# Side-chain recognition between a minibinder and a sulfatase-modifying factor-like domain

The target is a sulfatase-modifying factor enzyme-like domain-containing protein from the FCB group of bacteria, possibly one domain of it.

Target sequence: MNRLRIFLLFVALPLAAGAEAPDTTDAGMVQFSTFAIDVYEYPNQAGVLPTTNLTLAEARALCQARGKRLCAEGEWEQACRGQQDLTFGYGPQFEPERCNTPFPENELWKRRQGPAASGAFAGCSTPEGVHDLVGNVWEWTEGWYNPQRGWAVVRGGSWFHNVNYARADGRYGPFLSPEYRLDLIGFRCCR

Starting minibinder, 63 residues: MSAEDEEQFEEFKRLLDAADGVSESKLIRLAVMFAAENGVSDELADRLGRYLRRFLAERRRRR

Predicted starting complex, target first:
């Protein structure tokens, strides 16, 4: 019995206009003093899995295609610390259920099953509103872990890696080629 | 390199040999995971990275 169907027909375009609600596809950016940063990992859409398995150059190109750029390492870190200088973005202390990271169980570190859709860990956010900087997927940034060795850098840790990287100063680069494609590495854009 | 570094390098080789049947992306993931979990020095990491690149190249030639 479709008793409610008639109600919707006389407002035929408001539902379409609701589909035109800005930025349901792109979650927008958080503005800092000298840069803005995507709310989520690329493609910056709530409820969408982050894009992974890209080289550094491919991640850069995807940001450029949106009129953005890949974040500088310092911009990523400043966004994670926020104005309150919070080690984990969401707070000063590690909270094992807050973000998509390995977690302790029975004095052992357990892994989760993979990346989560952006925003699935609702409490994994800074007071400024940037989500998933800690954990989920590593994030490419511009810069070098070691330029002489050709080692790129990724920030923030992942669902899979040692939680010691899942913090504002967390970085990995040893033998990491900018040409590698890993299901653990995504990115986000800055402007 | 220290004796501990040499032991870690031998363990790394065993890890890659044992996982030779998985995809290249998964091999690189295992290699990165090994380095991240053990906190390897930059010198050891150079050696691991060179070995990994040779390992992947040799694998491609066999396939």
């Amino acid at each position: 019995m479709n008793r409610l169907r008639i109600f919707l027909l006389f407002v035929a375009l408001p539902l379409a206009a609701g589909a035109e609600a800005p930025d349901t596809t792109d979650a927008g950016m958080v503005q800092f003093s000298t840069f803005a940063i995507d709310v989520y990992e690329y493609p910056n859409q709530a409820g969408v899995l982050p894009t992974t398995n890209l080289t550094l150059a491919e991640a850069r190109a995807l940001c450029q295609a949106r009129g953005k750029r890949l974040c500088a390492e310092g911009e990523w870190e400043q966004a994670c610390r926020g104005q309150q200088d919070l080690t984990f973005g969401y707070g000063p202390q590690f909270e094992p259920e807050r973000c998509n990271t390995p977690f302790p169980e029975n004095e052992l570190w357990k892994r989760r099953q993979g990346p989560a859709a952006s925003g699935a860990f609702a409490g994994c956010s800074t007071p400024e509103g940037v989500h998933d900087l800690v954990g989920n997927v590593w994030e490419w940034t511009e810069g070098w872990y070691n330029p002489q060795r050709g080692w790129a850098v990724v920030r923030g840790g992942s669902w899979f890696h040692n939680v010691n990287y899942a913090r504002a100063d967390g970085r990995y680069g040893p033998f990491l080629s900018p040409e590698y494609r890993l299901d653990l590495i995504g990115f986000r854009c800055c402007r | 390199m220290s004796a501990e570094d040499e032991e870690q390098f031998e363990e790394f080789k065993r890890l890659l040999d044992a996982a030779d049947g998985v995809s290249e992306s998964k091999l690189i993931r295992l290699a990165v995971m090994f380095a991240a979990e053990n906190g390897v020095s930059d010198e050891l990491a150079d050696r691991l990275g060179r070995y990994l690149r040779r390992f992947l190249a040799e694998r491609r030639r066999r396939r």

The binder presents helices 2 and 3 to a site made largely of loops. The target offers an aromatic surface that includes W151, F160, Y165, Y172, F175 and Y180, along with the charged R149 and D183. Residues numbered above 63 are always the target's, and lower numbers are the binder's unless marked otherwise.

None of these binders has been made or assayed, so every structure and binding effect is a computed prediction. Each variant is compared with the parent sequence, the best design up to that point.

## 1. S25A, I28T, A35I and A36V

In helix 2, S25 hydrogen-bonds to the R181 backbone, I28 lies against Y180 and L182, A35 meets Y172 and F175, and A36 meets Y165 and Y172. Introducing these substitutions sharply lowers predicted affinity. The hydrogen bond from position 25 disappears, as does one from the backbone of residue 36 to Y165, and T28 no longer reaches L182. Reduced anchoring along the helix is a plausible cause.

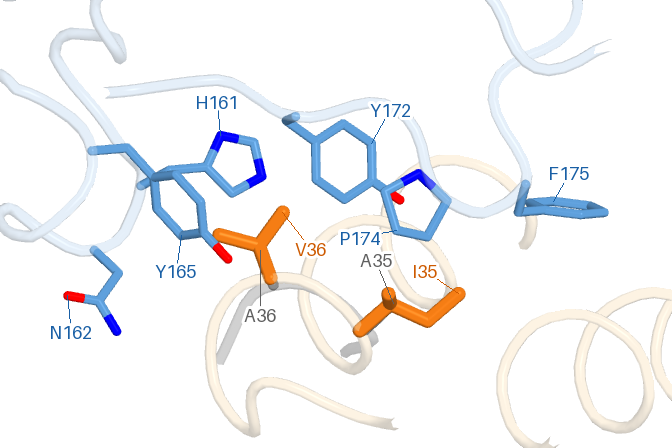
A36V and A35I near target Y165, Y172 and F175, with old side chains gray, new ones orange and target residues blue. Here and below, any dashes link polar atoms that lie close in one sampled model; the discussion ignores those that don't recur across predictions.

## 2. Q8D, D46E, L48M and R59L

In helix 3, D46 forms a salt bridge with R149 and touches W151, while L48 rests on F175; Q8 and R59 make no lasting contact. The mutant should bind much less avidly than the parent sequence. E46 keeps the bridge but leaves W151, M48 stays on F175, and D42 loses its own bridge to R149. Even conservative substitutions may together upset the local geometry.

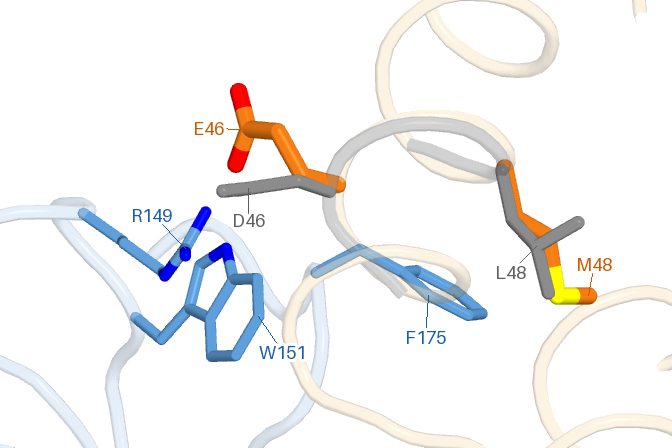
D46E and L48M with target R149, W151 and F175.

## 3. M33L, D42S, A45V and L52R

M33 of helix 2 touches F160. Along helix 3, D42 pairs with R149, A45 meets W151 and P174, and L52 covers F175 and Y180. Predicted affinity for this variant falls steeply. No reliable bound arrangement emerges, so contacts cannot explain the loss, although removing a salt bridge while putting a charge into a nonpolar patch is probably costly.

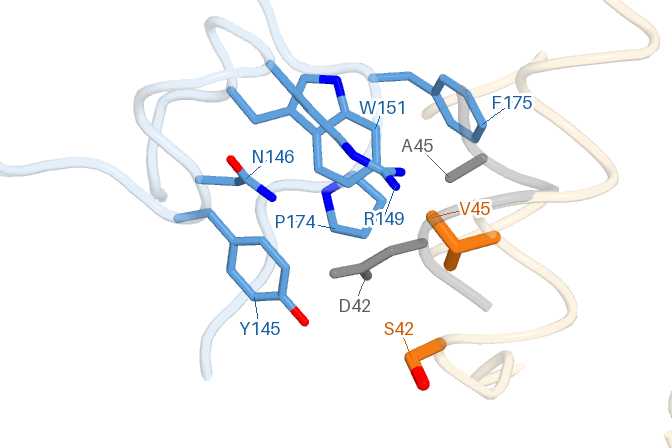
A45V and D42S with target R149, W151, P174 and F175.

## 4. A36I

A36, late in helix 2, sits against Y165 and Y172, its backbone hydrogen-bonded to Y165. Introducing isoleucine lowers the binder's computed affinity. I36 touches both tyrosines and adds H161, but the backbone bond goes, along with the A35 contact with Y172 and the S25 bond to R181. In this sequence, the extra bulk may nudge the helix out of place.

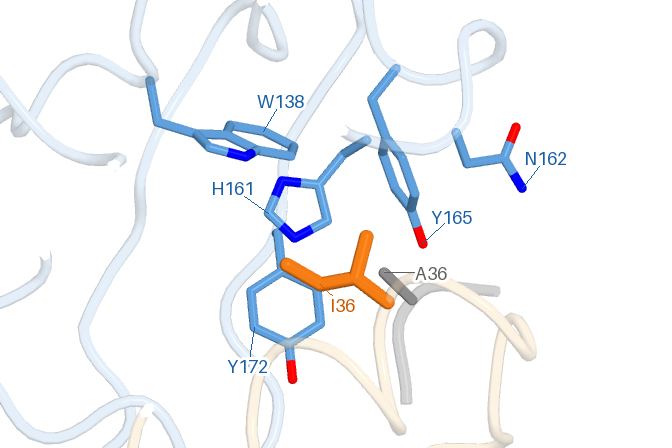
A36I among target H161, Y165 and Y172.

## 5. R29Q, A31V, M33A and L52N

In helix 2, R29 forms a salt bridge with D183, A31 touches F175 and M33 touches F160; L52 of helix 3 meets F175 and Y180. This mutant is expected to bind far less avidly than its parent. Q29 bonds to the D183 backbone and K26 takes over the salt bridge, but A33 only grazes F160 and N52 disengages. Lost nonpolar contact probably outweighs the polar rearrangement.

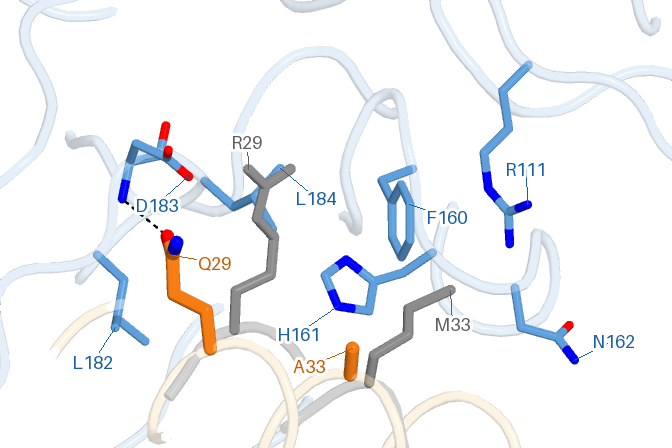
R29Q and M33A with target F160, H161, L182 and D183.

## 6. A31L

The methyl group of A31, in helix 2, lies against the F175 ring. Predicted affinity for the leucine variant goes down markedly. L31 still touches F175, but I28 loses L182 and S25 loses its bond to R181. The space seems to suit a small residue, with a larger one displacing the binder.

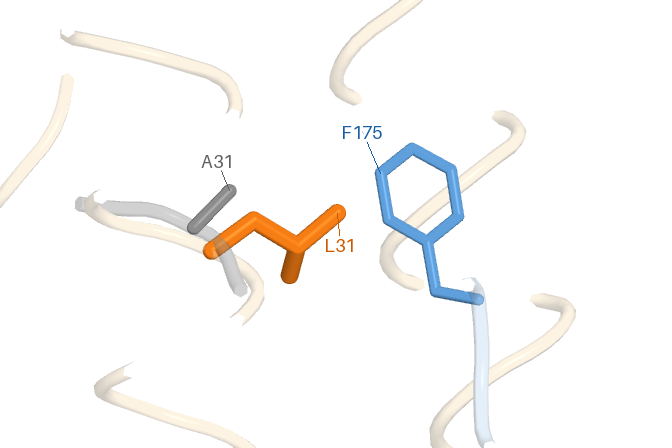
A31L beside target F175, with the old binder superimposed on the new pose.

## 7. I28L

I28, early in helix 2, contacts Y180 and L182. Introducing leucine raises the binder's predicted affinity. L28 keeps both partners and the S25 bond to R181 is lost, so the contacts alone do not explain the gain. Leucine branches farther from the backbone and may fit better or favor the helix. I28L is carried forward into the parent sequence.

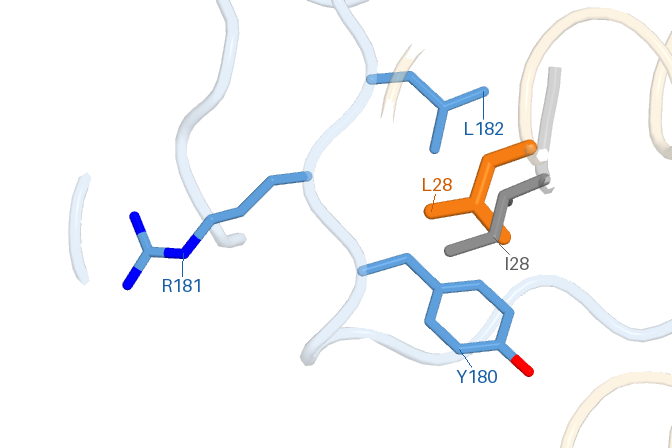
I28L with target Y180, R181 and L182.

## 8. L52Y

L52 lies on the face of helix 3 that meets F175 and Y180. The tyrosine mutant should bind less avidly than the parent sequence. Y52 leaves F175 and only brushes Y180, while S25 loses hydrogen bonds to target N53 and the D183 backbone. A rigid ring apparently fits this aromatic patch less well than leucine does.

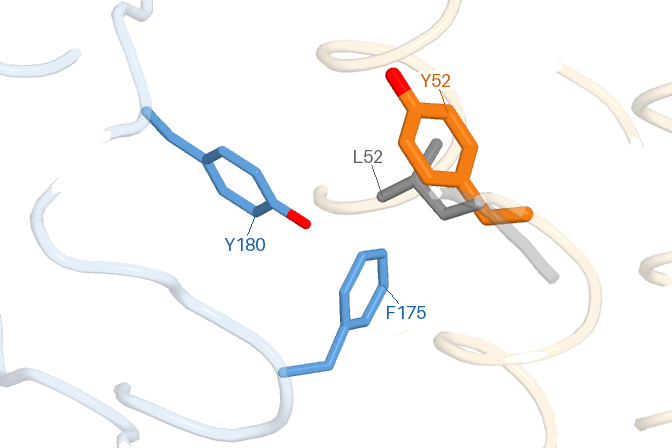
L52Y with target F175 and Y180.

## 9. M33E, A35V, A36I and N38V

All four positions lie in helix 2. M33 touches F160 and H161, A35 meets Y172 and F175, A36 meets Y165 and Y172, and N38 has no stable partner. Predicted affinity for the variant goes up, and it becomes the parent sequence.

E33 retains methionine's partners, adds a salt bridge to R111 and makes a backbone hydrogen bond to H161. V35 gains P174, I36 gains H161, and V38 remains free of the target. Charge pairing and fuller packing probably contribute, but no single substitution can be credited. A36I is unfavorable alone in variant 4, so its cost is either removed or outweighed here.

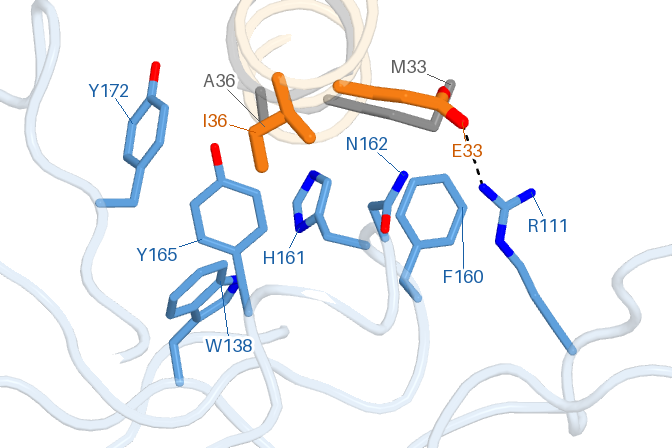
A36I and M33E with target R111, F160, H161, Y165 and Y172.

## 10. L48Y

L48 in helix 3 leans on F175. Introducing tyrosine leaves modelled affinity about where it was. Y48 keeps that contact, while V32 gains F175 and V35 loses P174. This position seems to have room for a ring without profiting from it, and the parent keeps leucine.

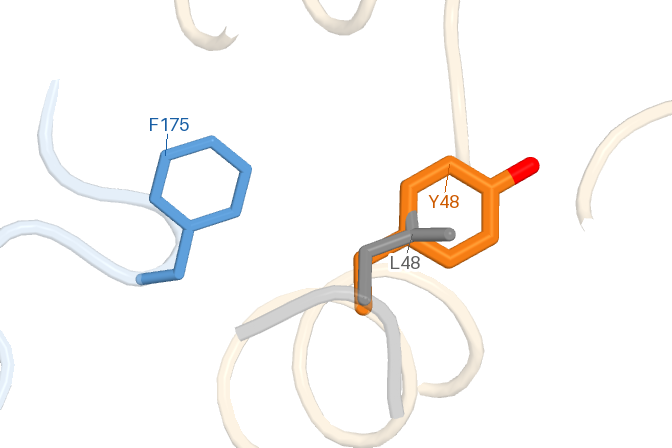
L48Y beside target F175.

## 11. S25K, L28F, R29M and E37K

Along helix 2, S25 and R29 hold D183 by hydrogen bonds and a salt bridge, L28 meets Y180 and L182, and E37 bonds to N162. The mutant should bind much less avidly than its parent. The binder adopts a different pose, with K25 detached, F28 and M29 skimming Y180, and K37 against F160 and L184. Removing the partners of D183 may help unseat the helix.

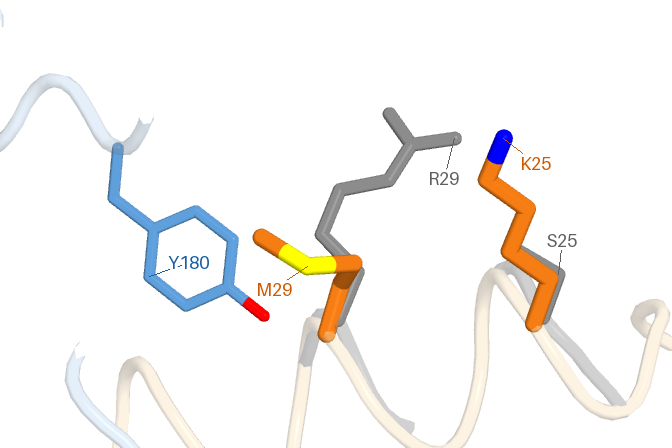
R29M and S25K with target Y180, the old binder overlaid on the new pose.

## 12. R29D, A31S, E33N and D46Q

R29, E33 and D46 form salt bridges with D183, R111 and R149 respectively, and A31 touches F175. Predicted affinity for this variant declines. S31 stays on F175, N33 hydrogen-bonds to H161 and Q46 to R149, but the bridges are gone. D29 also brings a negative charge close to D183, from which S25 detaches. Poorer charge complementarity is the likely reason.

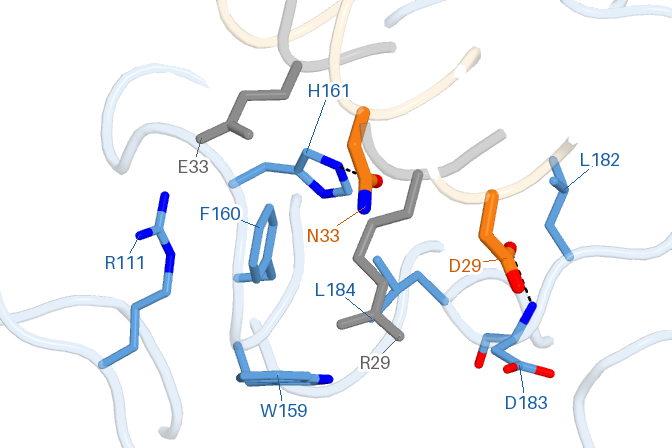
R29D and E33N with target R111, F160, H161 and D183.

## 13. S25F, E43Y, R53K and L56N

S25 hydrogen-bonds to D183. In binder helix 3, E43 and R53 lightly brush R149 and Y180 respectively, and L56 rests on Y180. Introducing these substitutions greatly lowers computed affinity. F25 spreads over target N53, R181, L182 and D183 without serine's hydrogen bonds, and the other new residues have no steady partners. The added surface seems not to compensate for those bonds and the lost L56 contact.

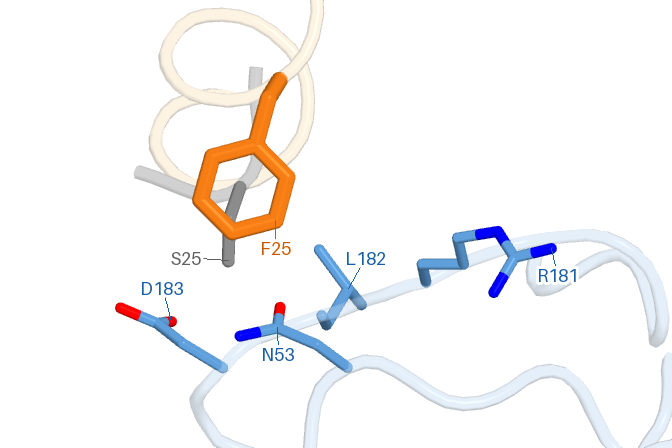
S25F with target N53, R181, L182 and D183.

## 14. G49Q

G49 in helix 3 makes only glancing contact with F175 and Y180. The glutamine mutant is predicted to bind less avidly than the parent sequence. Q49 hydrogen-bonds to W151, S177, Y180 and the F175 backbone, yet S25 lets go of D183. The new bonds may not repay the cost of burying an amide and shifting the binder.

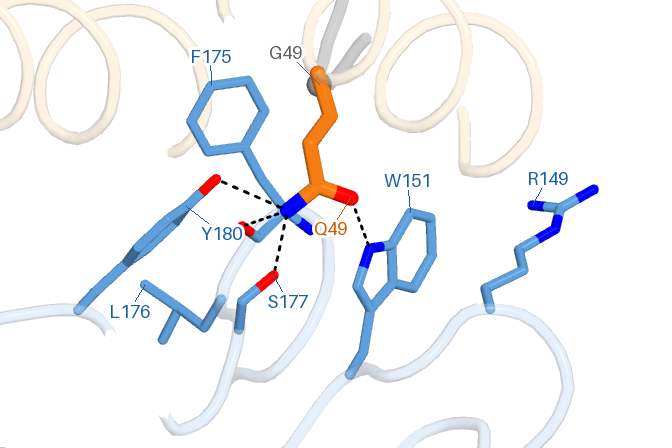
G49Q among target W151, F175, S177 and Y180.

## 15. E6R, S25Y, E33M and E37G

E6 in helix 1 has no regular target partner, whereas in helix 2 S25 bonds to D183, E33 to R111 and H161, and E37 to N162. Predicted affinity for the variant drops sharply. Y25 bonds to target N53 and the D183 backbone, but M33 cannot form the salt bridge, G37 loses N162, and R29 leaves W159, F160 and H161. A depleted polar network is the probable cause.

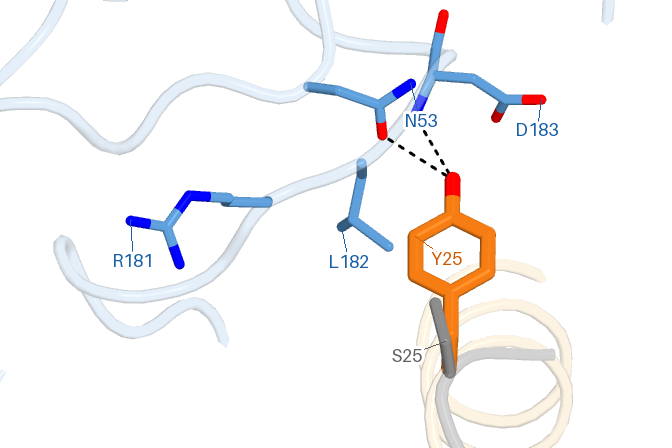
S25Y with target N53, L182 and D183, the old binder superimposed on the new pose.

## 16. G21D

G21 lies in the loop before helix 2 and makes no persistent contact. Introducing aspartate keeps predicted affinity roughly unchanged. D21 also stays clear of the target, which probably explains the indifference. The substitution is not retained.

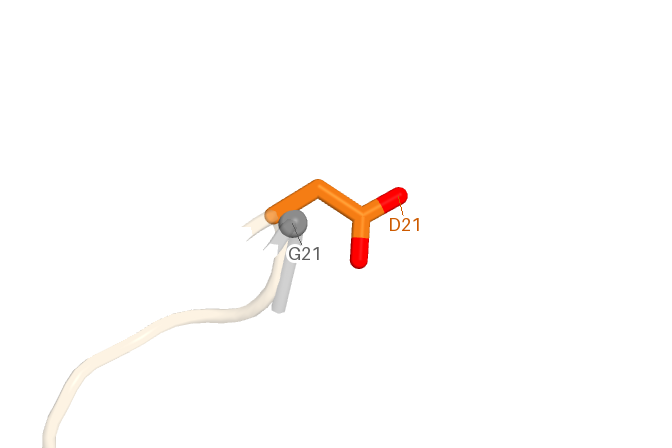
G21D, with no target residue near enough to be drawn.

## 17. L28F, A31I, D46F and L52M

L28 meets Y180 and L182, A31 and L52 touch F175, and D46 pairs with R149. The mutant should bind far less avidly than its parent. Each new side chain still reaches those partners, but the salt bridge is lost, F12 and L48 leave F175, and V35 leaves P174. Crowding around F175 is a likely contributor, consistent with A31L.

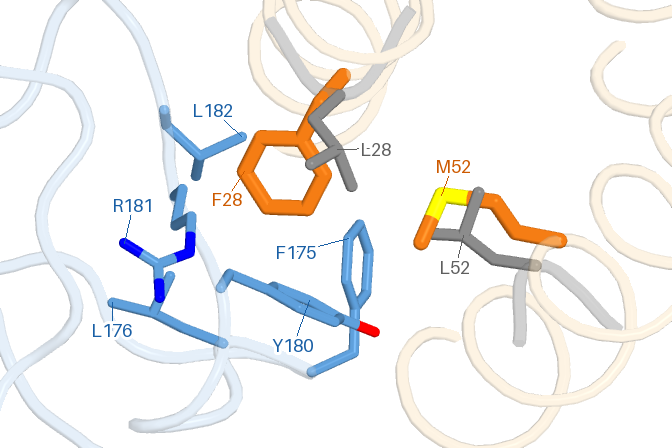
L28F and L52M with target F175, Y180 and L182.

## 18. F12P, L28V, E43P and A45V

F12 of helix 1 touches F175, and L28 meets Y180 and L182; in helix 3, E43 grazes R149 and A45 rests on W151. Predicted affinity for this variant goes down steeply. No dependable complex is obtained from which to read contacts. Proline lacks the amide hydrogen that a helix needs, so damage to helices 1 and 3 is plausible.

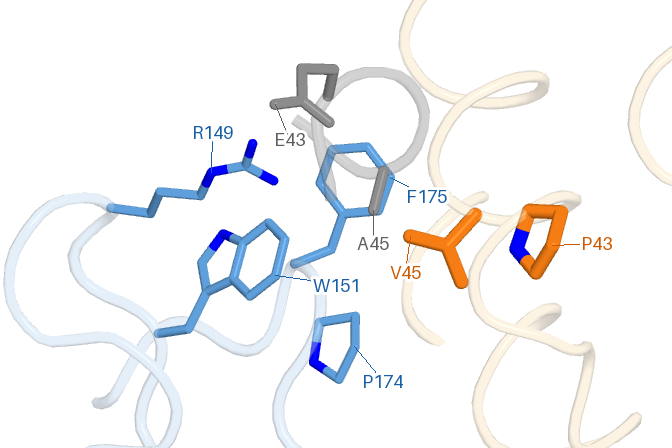
A45V and E43P with target R149, W151, P174 and F175.

## What the target asks of a binder

The best design is variant 9, which carries I28L, M33E, A35V, A36I and N38V. Its interface is modelled with confidence, and its predicted affinity exceeds that of the start.

Final sequence: MSAEDEEQFEEFKRLLDAADGVSESKLLRLAVEFVIEVGVSDELADRLGRYLRRFLAERRRRR

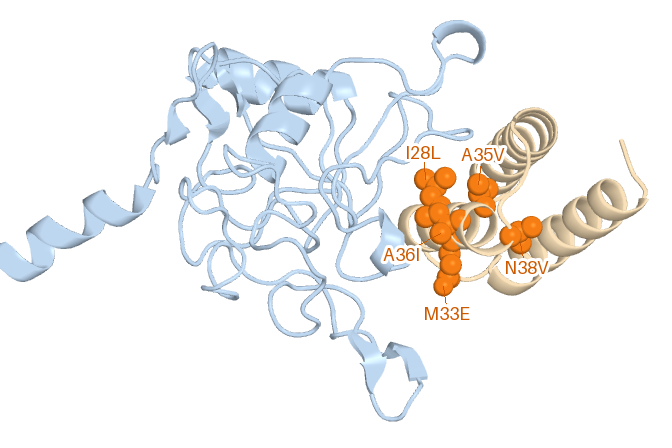
The final complex, with the target pale blue, the binder pale orange and side chains that differ from the start as orange spheres.

The predictions favor moderately sized aliphatic side chains against the target's aromatic surface. Leucine suits position 28, against Y180 and L182, and position 52, against F175. Position 31 is best left as alanine, while 48 accepts leucine or tyrosine. F12, V32, A45 and L56 add further packing, as do V35 and I36, which are favored only as part of a group of substitutions.

Around this core, the predictions favor matched polar partners: S25 and R29 for target D183, E33 for R111, E37 for N162 and D46 for R149. Support for these pairings comes mostly from combined substitutions, so their individual worth is uncertain.

The computed outcomes argue against bulk at 31, glutamine in place of G49, tyrosine at 52, and combinations that put large residues at 25, remove salt bridges or place proline within helices. On this surface, a new contact is best judged together with the contacts it displaces.